User: The target is a dUTP diphosphatase from a viral metagenome.

Target sequence: MATTSFPTFVMFLDSKDTELKEWYKERIQQHNASIRTDPYPNSGFDLATPNYITVPSTVSSTKLITLVKGKMLRSESNVCMGYYMYPRSSISKIPLILSNHVGIIDSGYRGSLTGMFRNLESFEYTIKKYDRLLQVCTGTLEPFLVEMVDSEEELGETSRGSGGFGSTGK

Starting minibinder sequence: GLKRFLVFLDKDGNEVTRDLIRPDDTPAEIAEVAEHILKRLREQAGSDDPDDFRAVVRELPASDAQ

Modelled complex:
């Protein structure tokens, strides 16, 4: 008999904001329960906007730095895999576009997941704290579990020996 | 059509900036955005005086065409 196993997104919230951390804990609990019980589970895990961000009406893009760092692990293994960061459909209701489109997240990336937004109007637009404009998905859109760790060190080193950290820098 | 904006004014009543109010924003959410932007404006001006800027809600055309 094959056991059901899921990929796992292991995340670290690089923030001292305890309310945001508790918000994520609750969202993770709801997400994981849904994966186990819902016959039609969501393909993505939503990322919150961690603070108010004003996007000016200029040609340049504004970063939404989520403060979420992570890795996507294959089902019940320590093997990291690449994954995606997608916009959520709710972005169509606001005057912003995601200028970096679909984010391809390499398996060894440990920086903050970041969206680049450009404002299509002549007035500024403020993204509210807790707005969910971005989501994490596996490459195949298969269901996955989410786990939050308490320190960045718990994301671990990249596999393949000593080169991981140096090769992921600037 | 007309849309609602938070319009930010300096002491002299000149518009400094405006920010879109979404149709489903609650009064509490509008106040939070207003306070966030007022704080930013005061910081940028190097001011602690709450009277240096104020926010008003206005219905205005969304078009920037003149």
């Amino acid at each position: 008999m094959a056991t059901t196993s899921f990929p796992t997104f292991v995340m670290f919230l690089d923030s001292k904001d305890t309310e945001l951390k508790e918000w994520y804990k609750e969202r993770i609990q709801q997400h994981n329960a849904s994966i186990r019980t819902d016959p039609y589970p969501n393909s993505g895990f939503d990322l919150a906007t961690p603070n108010y961000i004003t996007v000016p009406s200029t040609v340049s893009s504004t970063k939404l730095i989520t403060l979420v760092k992570g890795k996507m692990l294959r089902s019940e293994s320590n093997v990291c895999m690449g994954y995606y960061m997608y916009p959520r459909s709710s972005i169509s209701k606001i005057p912003l576009i995601l200028s970096n489109h679909v984010g391809i997240i390499d398996s060894g990336y440990r920086g903050s997941l970041t969206g680049m937004f450009r404002n299509l109007e002549s007035f500024e637009y403020t993204i509210k704290k807790y707005d969910r404009l971005l989501q994490v998905c596996t490459g195949t859109l298969e269901p996955f579990l989410v786990e939050m760790v308490d320190s960045e060190e718990e994301l671990g080193e990249t596999s393949r020996g000593s080169g991981g950290f140096g090769s992921t820098g600037k | 059509g007309l849309k609602r904006f938070l319009v930010f004014l300096d002491k002299d009543g000149n518009e400094v900036t405006r920010d879109l109010i979404r149709p489903d924003d609650t009064p509490a959410e509008i106040a939070e955005v207003a306070e966030h932007i007022l704080k930013r404006l005061r910081e940028q001006a190097g001011s602690d005086d709450p009277d240096d800027f104020r926010a008003v809600v206005r219905e205005l055309p969304a078009s920037d065409a003149q």

Model: All structures and binding outcomes here are predictions, with no experiment behind them.

User: What does p.Phe5Met/p.Leu20Phe do to the binder?

Model: It is predicted to be harmful, so the starting design remains the current lead. Binder Phe5, on the first strand, rests against target Phe123, while Leu20, on the second, meets target Phe123 and Tyr125. The variant has no reliable bound arrangement, and neither replacement can be blamed alone.

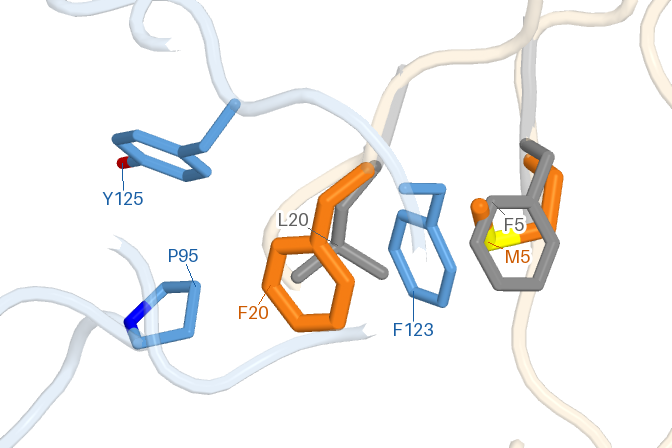
The p.Phe5Met/p.Leu20Phe sites, with old side chains gray, new ones orange, and target Pro95, Phe123 and Tyr125 blue. Dashes in these pictures mark polar contacts in a single prediction; only those that persist from model to model count as bonds in the text.

User: What about p.Val33Gln/p.Asp64Thr?

Model: The pair is computed to be unfavorable and is dropped. Val33 on the binder's helix touches target Tyr52, Thr126 and Lys128, and binder loop residue Asp64 hydrogen-bonds to target Ser122. A longer, polar glutamine may fit poorly, but the variant cannot be placed with confidence.

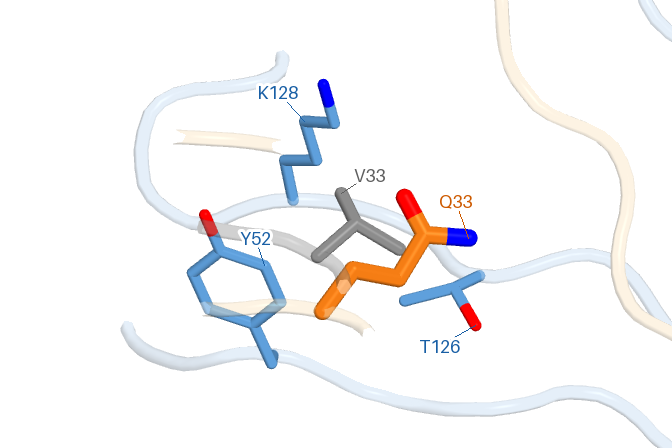
The p.Val33Gln site with target Tyr52, Thr126 and Lys128.

User: And p.Arg18Leu/p.Leu20Met?

Model: This is predicted to be tolerated, without a gain, so the current lead stays. Binder Leu18 keeps arginine's contact with target Phe123 but lacks its backbone hydrogen bond to target Glu124. Binder Met20 adds target Pro95 to its neighbors Phe123 and Tyr125. The loss and gain may offset each other.

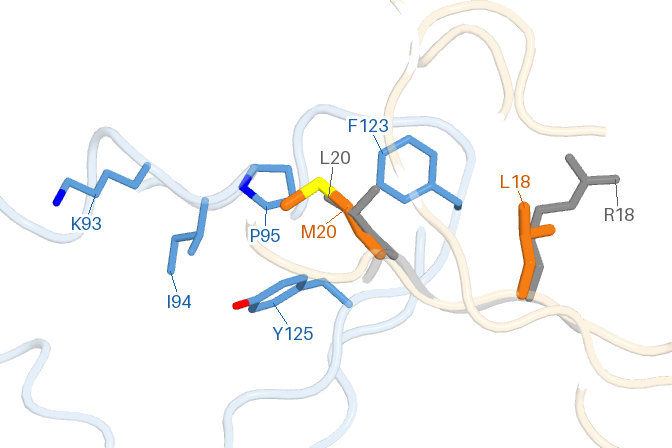
The p.Arg18Leu/p.Leu20Met sites with target Pro95, Phe123 and Tyr125.

User: How does p.Lys3Gln/p.Val33Ala fare?

Model: It is predicted to be damaging and is not kept. Binder Lys3 has no lasting target contact, so suspicion falls on alanine offering less surface than Val33 to target Tyr52, Thr126 and Lys128. That is only an inference, since both changed together and the variant's placement is uncertain.

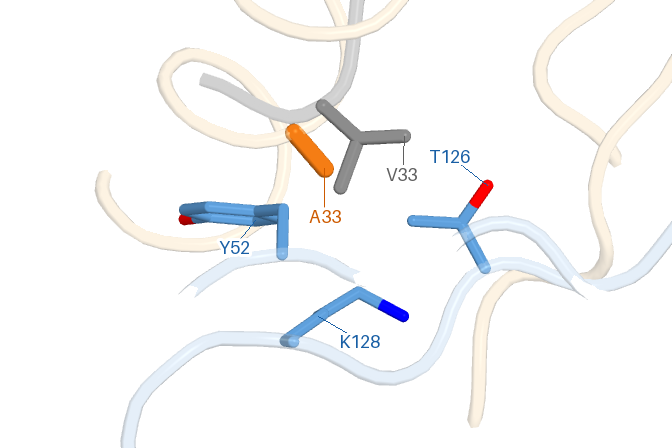
The p.Val33Ala site with target Tyr52, Thr126 and Lys128.

User: What happens with p.Phe5Ser?

Model: This replacement is predicted to be very harmful and is rejected. Binder Phe5 lies against target Phe123, and with serine no dependable complex emerges. A small, polar side chain probably cannot cover that ring, and it may also support the binder's fold less well.

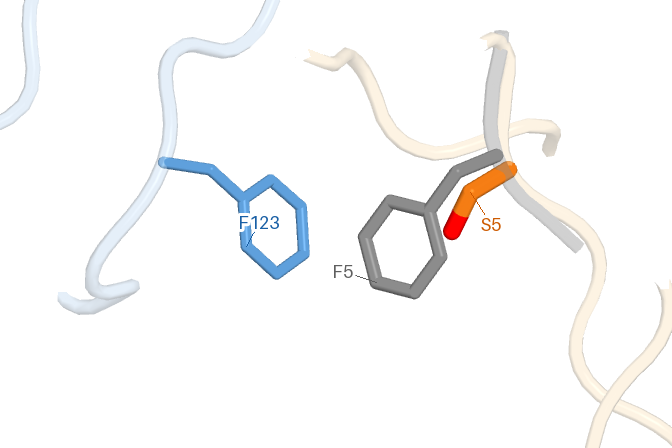
The p.Phe5Ser site with target Phe123.

User: What about p.His36Met?

Model: It is computed to be favorable and becomes the current lead. At this binder helix position, both side chains contact target Tyr52, but flexible, nonpolar methionine may fit the ring better. Elsewhere, binder Leu20 gains a backbone hydrogen bond with target Glu124, and binder Arg22 settles against target Lys128. Binder Asp19 loses its packing against target Tyr125 and Thr126, along with its bond to the latter's backbone.

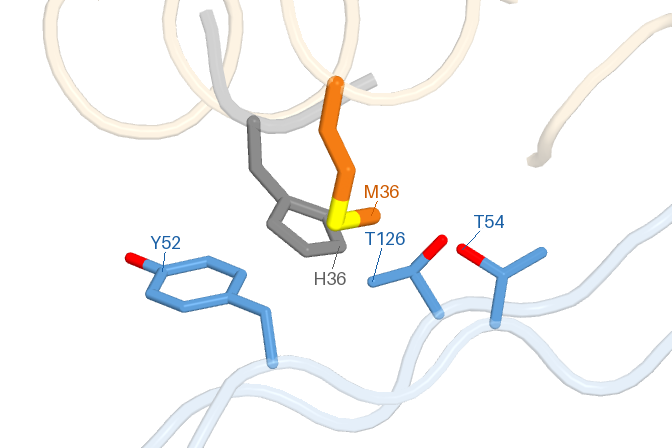
The p.His36Met site with target Tyr52, Thr54 and Thr126.

User: And p.Leu20Tyr/p.Glu29Asp?

Model: Together they are predicted to be advantageous, and both enter the current lead. Binder Tyr20 preserves leucine's contacts with target Phe123 and Tyr125 and the backbone bond to target Glu124. On the binder's helix, Glu29 only grazes target Tyr52 and Lys128 in the preceding lead, whereas Asp29 sits against both, hydrogen-bonding to the tyrosine and forming a salt bridge with the lysine. The shorter acid seems better positioned, although neither replacement's contribution is isolated.

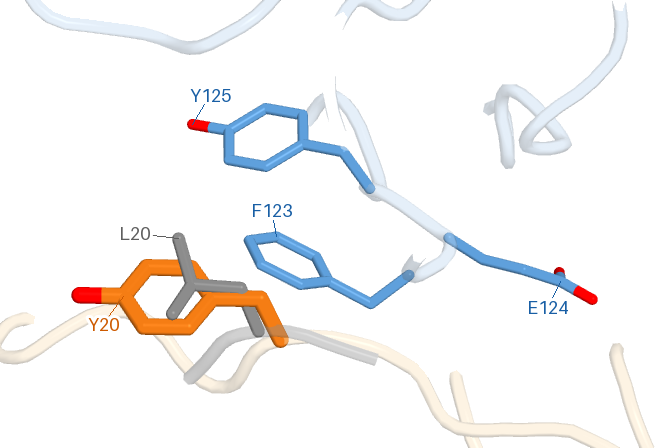
The p.Leu20Tyr site with target Phe123, Glu124 and Tyr125.

User: What does p.Asp19Glu do?

Model: It is computed to be strongly unfavorable and is discarded. Asp19, on the binder's second strand, hydrogen-bonds to target Thr126 while lying against the similarly charged target Glu124. Glutamate retains those interactions and adds packing and hydrogen bonds to the backbone at target Tyr125 and Thr126. These extra contacts do not explain the decline, though a longer acid might suffer more repulsion.

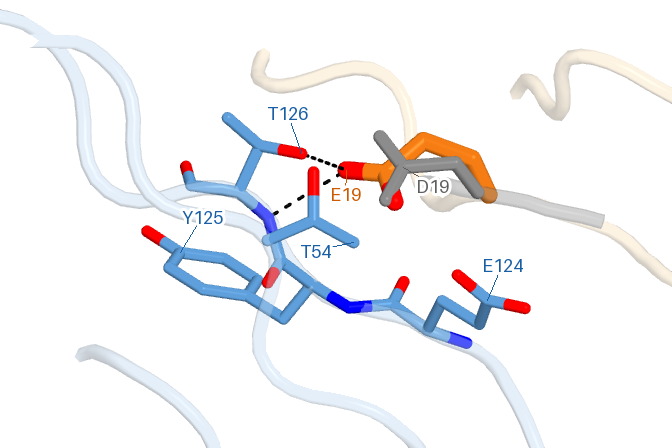
The p.Asp19Glu site with target Glu124, Tyr125 and Thr126.

User: How about p.Glu32Ala?

Model: The change is predicted to be harmless but no better, leaving the current lead in place. Both side chains touch target Tyr52 from the binder's helix, suggesting that the acid group adds little.

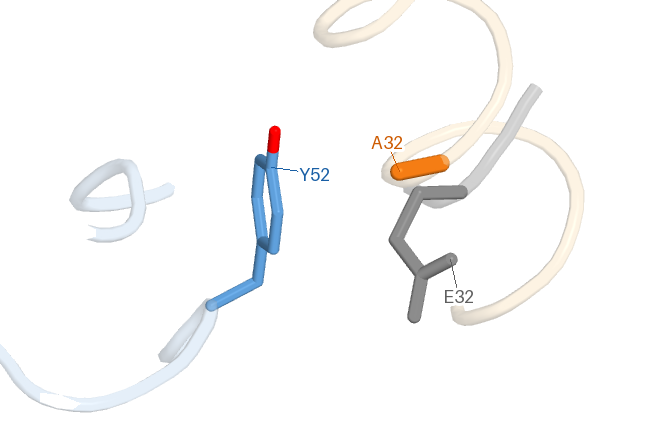
The p.Glu32Ala site with target Tyr52.

User: And p.Asp19Gly?

Model: Glycine is computed to be about neutral and is not adopted. The binder loses its hydrogen bond from this position to target Thr126 and now only brushes target Glu124. Relief from charge repulsion may compensate for the missing bond.

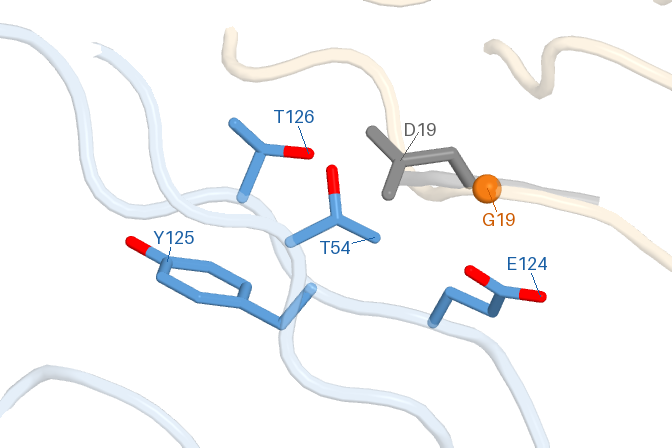
The p.Asp19Gly site with target Glu124, Tyr125 and Thr126.

User: What about p.Asp19Asn?

Model: Asparagine is predicted to be helpful, and this variant becomes the current lead. Binder Asn19 still lies against target Glu124 and hydrogen-bonds to target Thr126, but carries no negative charge. It plausibly offers the same relief as glycine without sacrificing the bond.

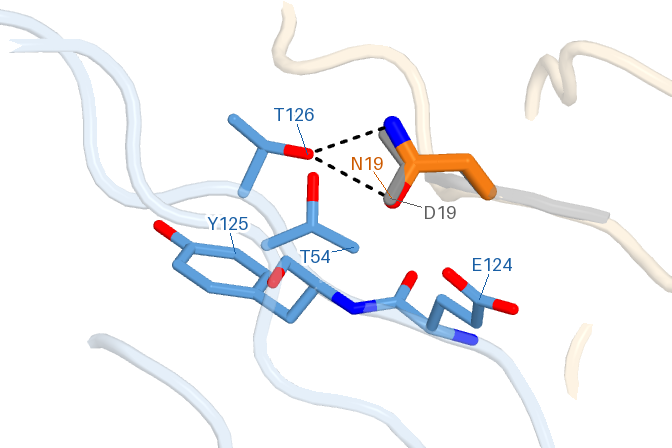
The p.Asp19Asn site with target Glu124, Tyr125 and Thr126.

User: How does p.Phe5Leu/p.Arg22Gln compare?

Model: The pair is predicted to be severely damaging and is dropped. It removes the binder ring facing target Phe123 and the loop arginine that lies along target Tyr125 and Lys128 and forms a salt bridge with target Asp131. Either loss could matter, and the variant's bound geometry is unresolved.

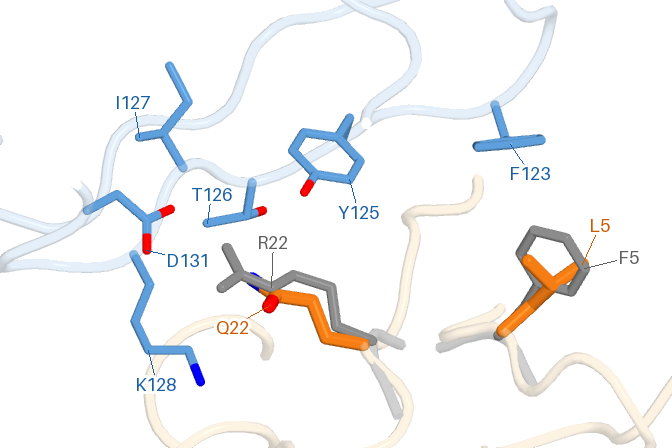
The p.Phe5Leu/p.Arg22Gln variant overlaid on the earlier design's pose, with target Phe123, Tyr125, Lys128 and Asp131.

User: What happens with p.Arg40Ser?

Model: It is computed to be unfavorable, so Arg40 stays. This binder helix residue forms a salt bridge with target Glu124. With serine, the binder sits differently, and its Ser40 only skims target Ile65 and Ser112. The charge pair may therefore help set the binder's orientation.

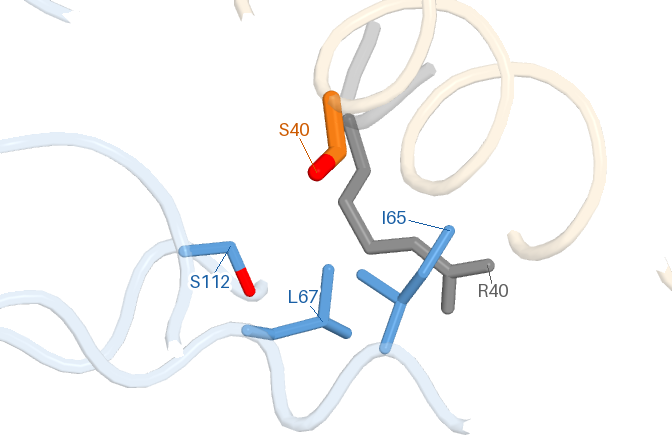
The p.Arg40Ser site, with the old binder overlaid on the new pose, and target Ile65, Leu67 and Ser112.

User: And p.Asn19Thr/p.Val33Ser?

Model: This variant is predicted to be very harmful and is set aside. Binder Thr19 keeps asparagine's contacts and adds a hydrogen bond to the backbone of target Glu124. Binder Ser33, however, scarcely reaches target Tyr52 and Thr126, which valine rests against. Lost nonpolar contact would fit the other variants at position 33, though none changes it alone.

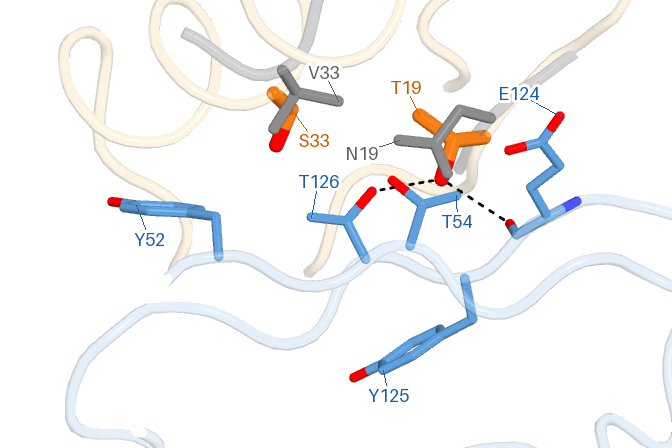
The p.Asn19Thr/p.Val33Ser sites with target Tyr52, Glu124 and Thr126.

User: What does p.Phe5Ile do?

Model: It is computed to be highly unfavorable, and the current lead stands. Isoleucine still touches target Phe123, but binder Asp24 loses its backbone hydrogen bond and salt bridge to target Lys128, and binder Thr17 loses its packing against target Glu124. Gains elsewhere, including a salt bridge from binder Lys3 to target Glu121, do not compensate. Exchanging a flat ring for a branched side chain may disturb how the binder seats.

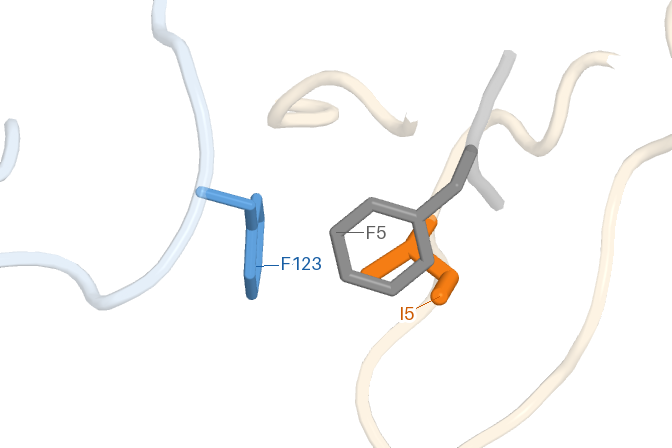
The p.Phe5Ile site with target Phe123.

User: How about p.Glu32Phe?

Model: Phenylalanine is predicted to be tolerated, with no advantage, and is not carried forward. Like glutamate and alanine, it contacts target Tyr52, so this binder position appears fairly indifferent to size and charge.

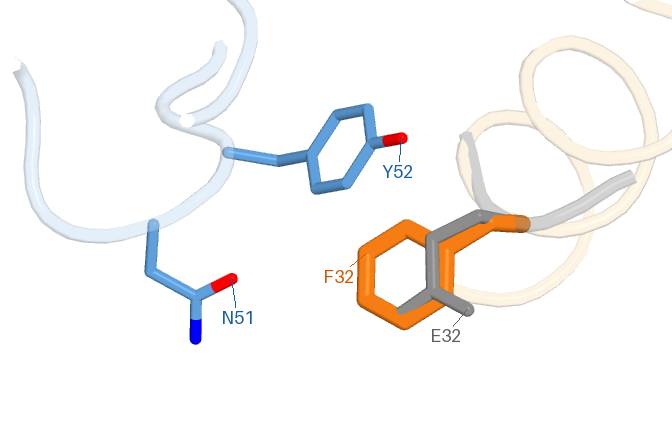
The p.Glu32Phe site with target Asn51 and Tyr52.

User: And p.Met36Val?

Model: This is predicted to be strongly damaging, so methionine remains. Valine still meets target Tyr52, but binder Asp29 no longer rests against that ring, and binder Asp24 loses its bonds to target Lys128, while binder Asn19 gains contacts along target residues 124 to 126. Valine's shorter reach and poorer suitability for helices may shift the interface.

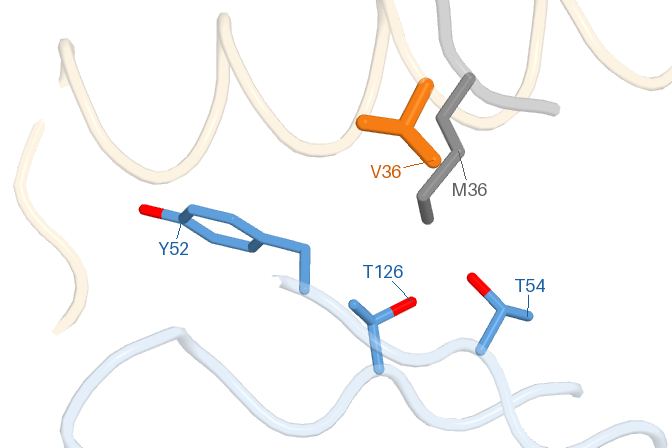
The p.Met36Val site with target Tyr52, Thr54 and Thr126.

User: What about p.Phe5Tyr/p.Tyr20Phe?

Model: The exchange is computed to be very unfavorable and is rejected. It adds a hydroxyl at binder position 5, beside target Phe123, and removes one at binder position 20, beside target Phe123 and Tyr125. No trustworthy placement results, so the cause is unclear, but keeping both positions aromatic is evidently insufficient.

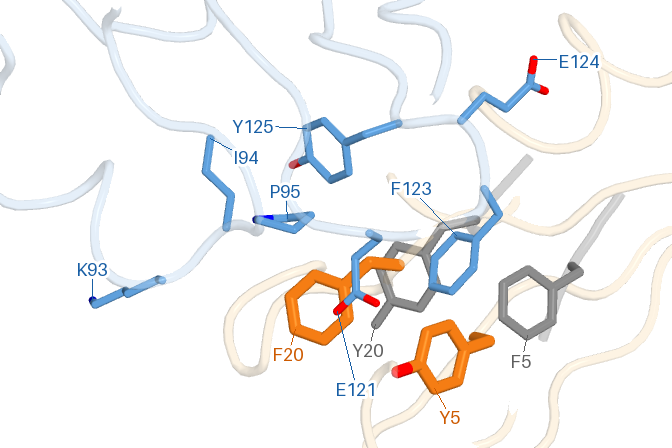
The p.Phe5Tyr/p.Tyr20Phe sites with target Pro95, Phe123, Glu124 and Tyr125.

User: How does p.Asp25Asn fare?

Model: It is predicted to be harmless, without improving on the current lead, and is not kept. Binder loop residue Asp25 forms a salt bridge with target Lys128, which asparagine hardly reaches, and binder Asp24 loses its bridge too. These pairs may be dispensable because binder Asp29 also engages that lysine.

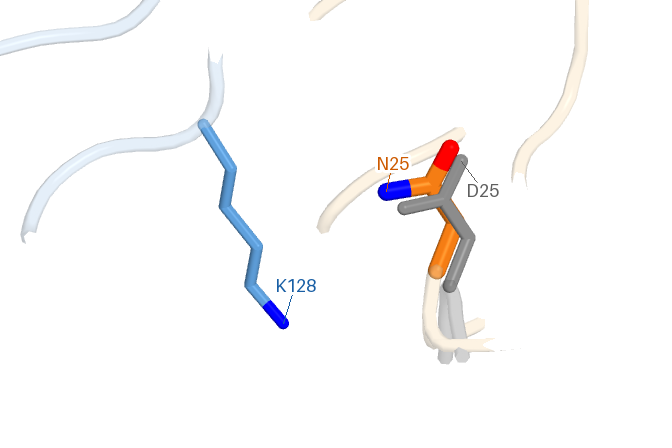
The p.Asp25Asn site with target Lys128.

User: Which design is best overall?

Model: It carries p.Asp19Asn/p.Leu20Tyr/p.Glu29Asp/p.His36Met. Its interface is confidently modelled and predicted to be far better than the starting one.

Final sequence: GLKRFLVFLDKDGNEVTRNYIRPDDTPADIAEVAEMILKRLREQAGSDDPDDFRAVVRELPASDAQ

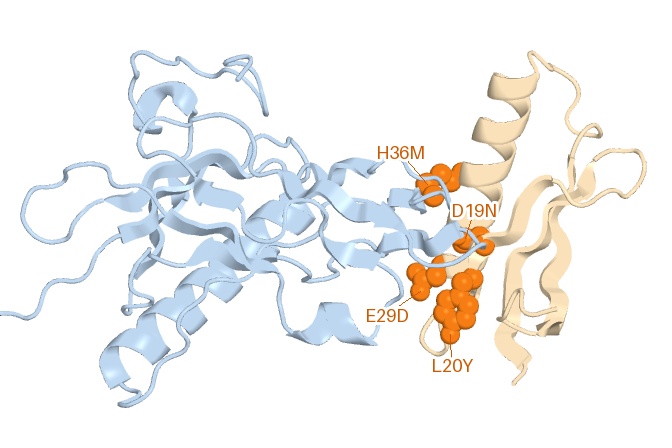
The whole final complex, with the target pale blue, the binder pale orange, and side chains that differ from the start as orange spheres.

User: What does this target want from a binder?

Model: The predictions favor a strand that pairs with the backbone of target Glu124 through binder positions 18 and 20. Binder Phe5 covers target Phe123, and binder Tyr20 meets both that ring and target Tyr125. At binder position 19, they favor neutral asparagine, which bonds to target Thr126 without repelling target Glu124.

On the binder's helix, they favor long, flexible Met36 and nonpolar Val33 against target Tyr52, with Arg40 pairing with target Glu124. The best design also pairs binder Asp29 with target Lys128 and binder Arg22 with target Asp131, although neither is examined alone. Binder positions 25 and 32 appear more permissive.

The predictions argue against replacing binder Phe5, or placing glutamate at 19, valine at 36 or serine at 40, and more tentatively against small or polar residues at 33. Extra contacts alone do not ensure better predicted binding.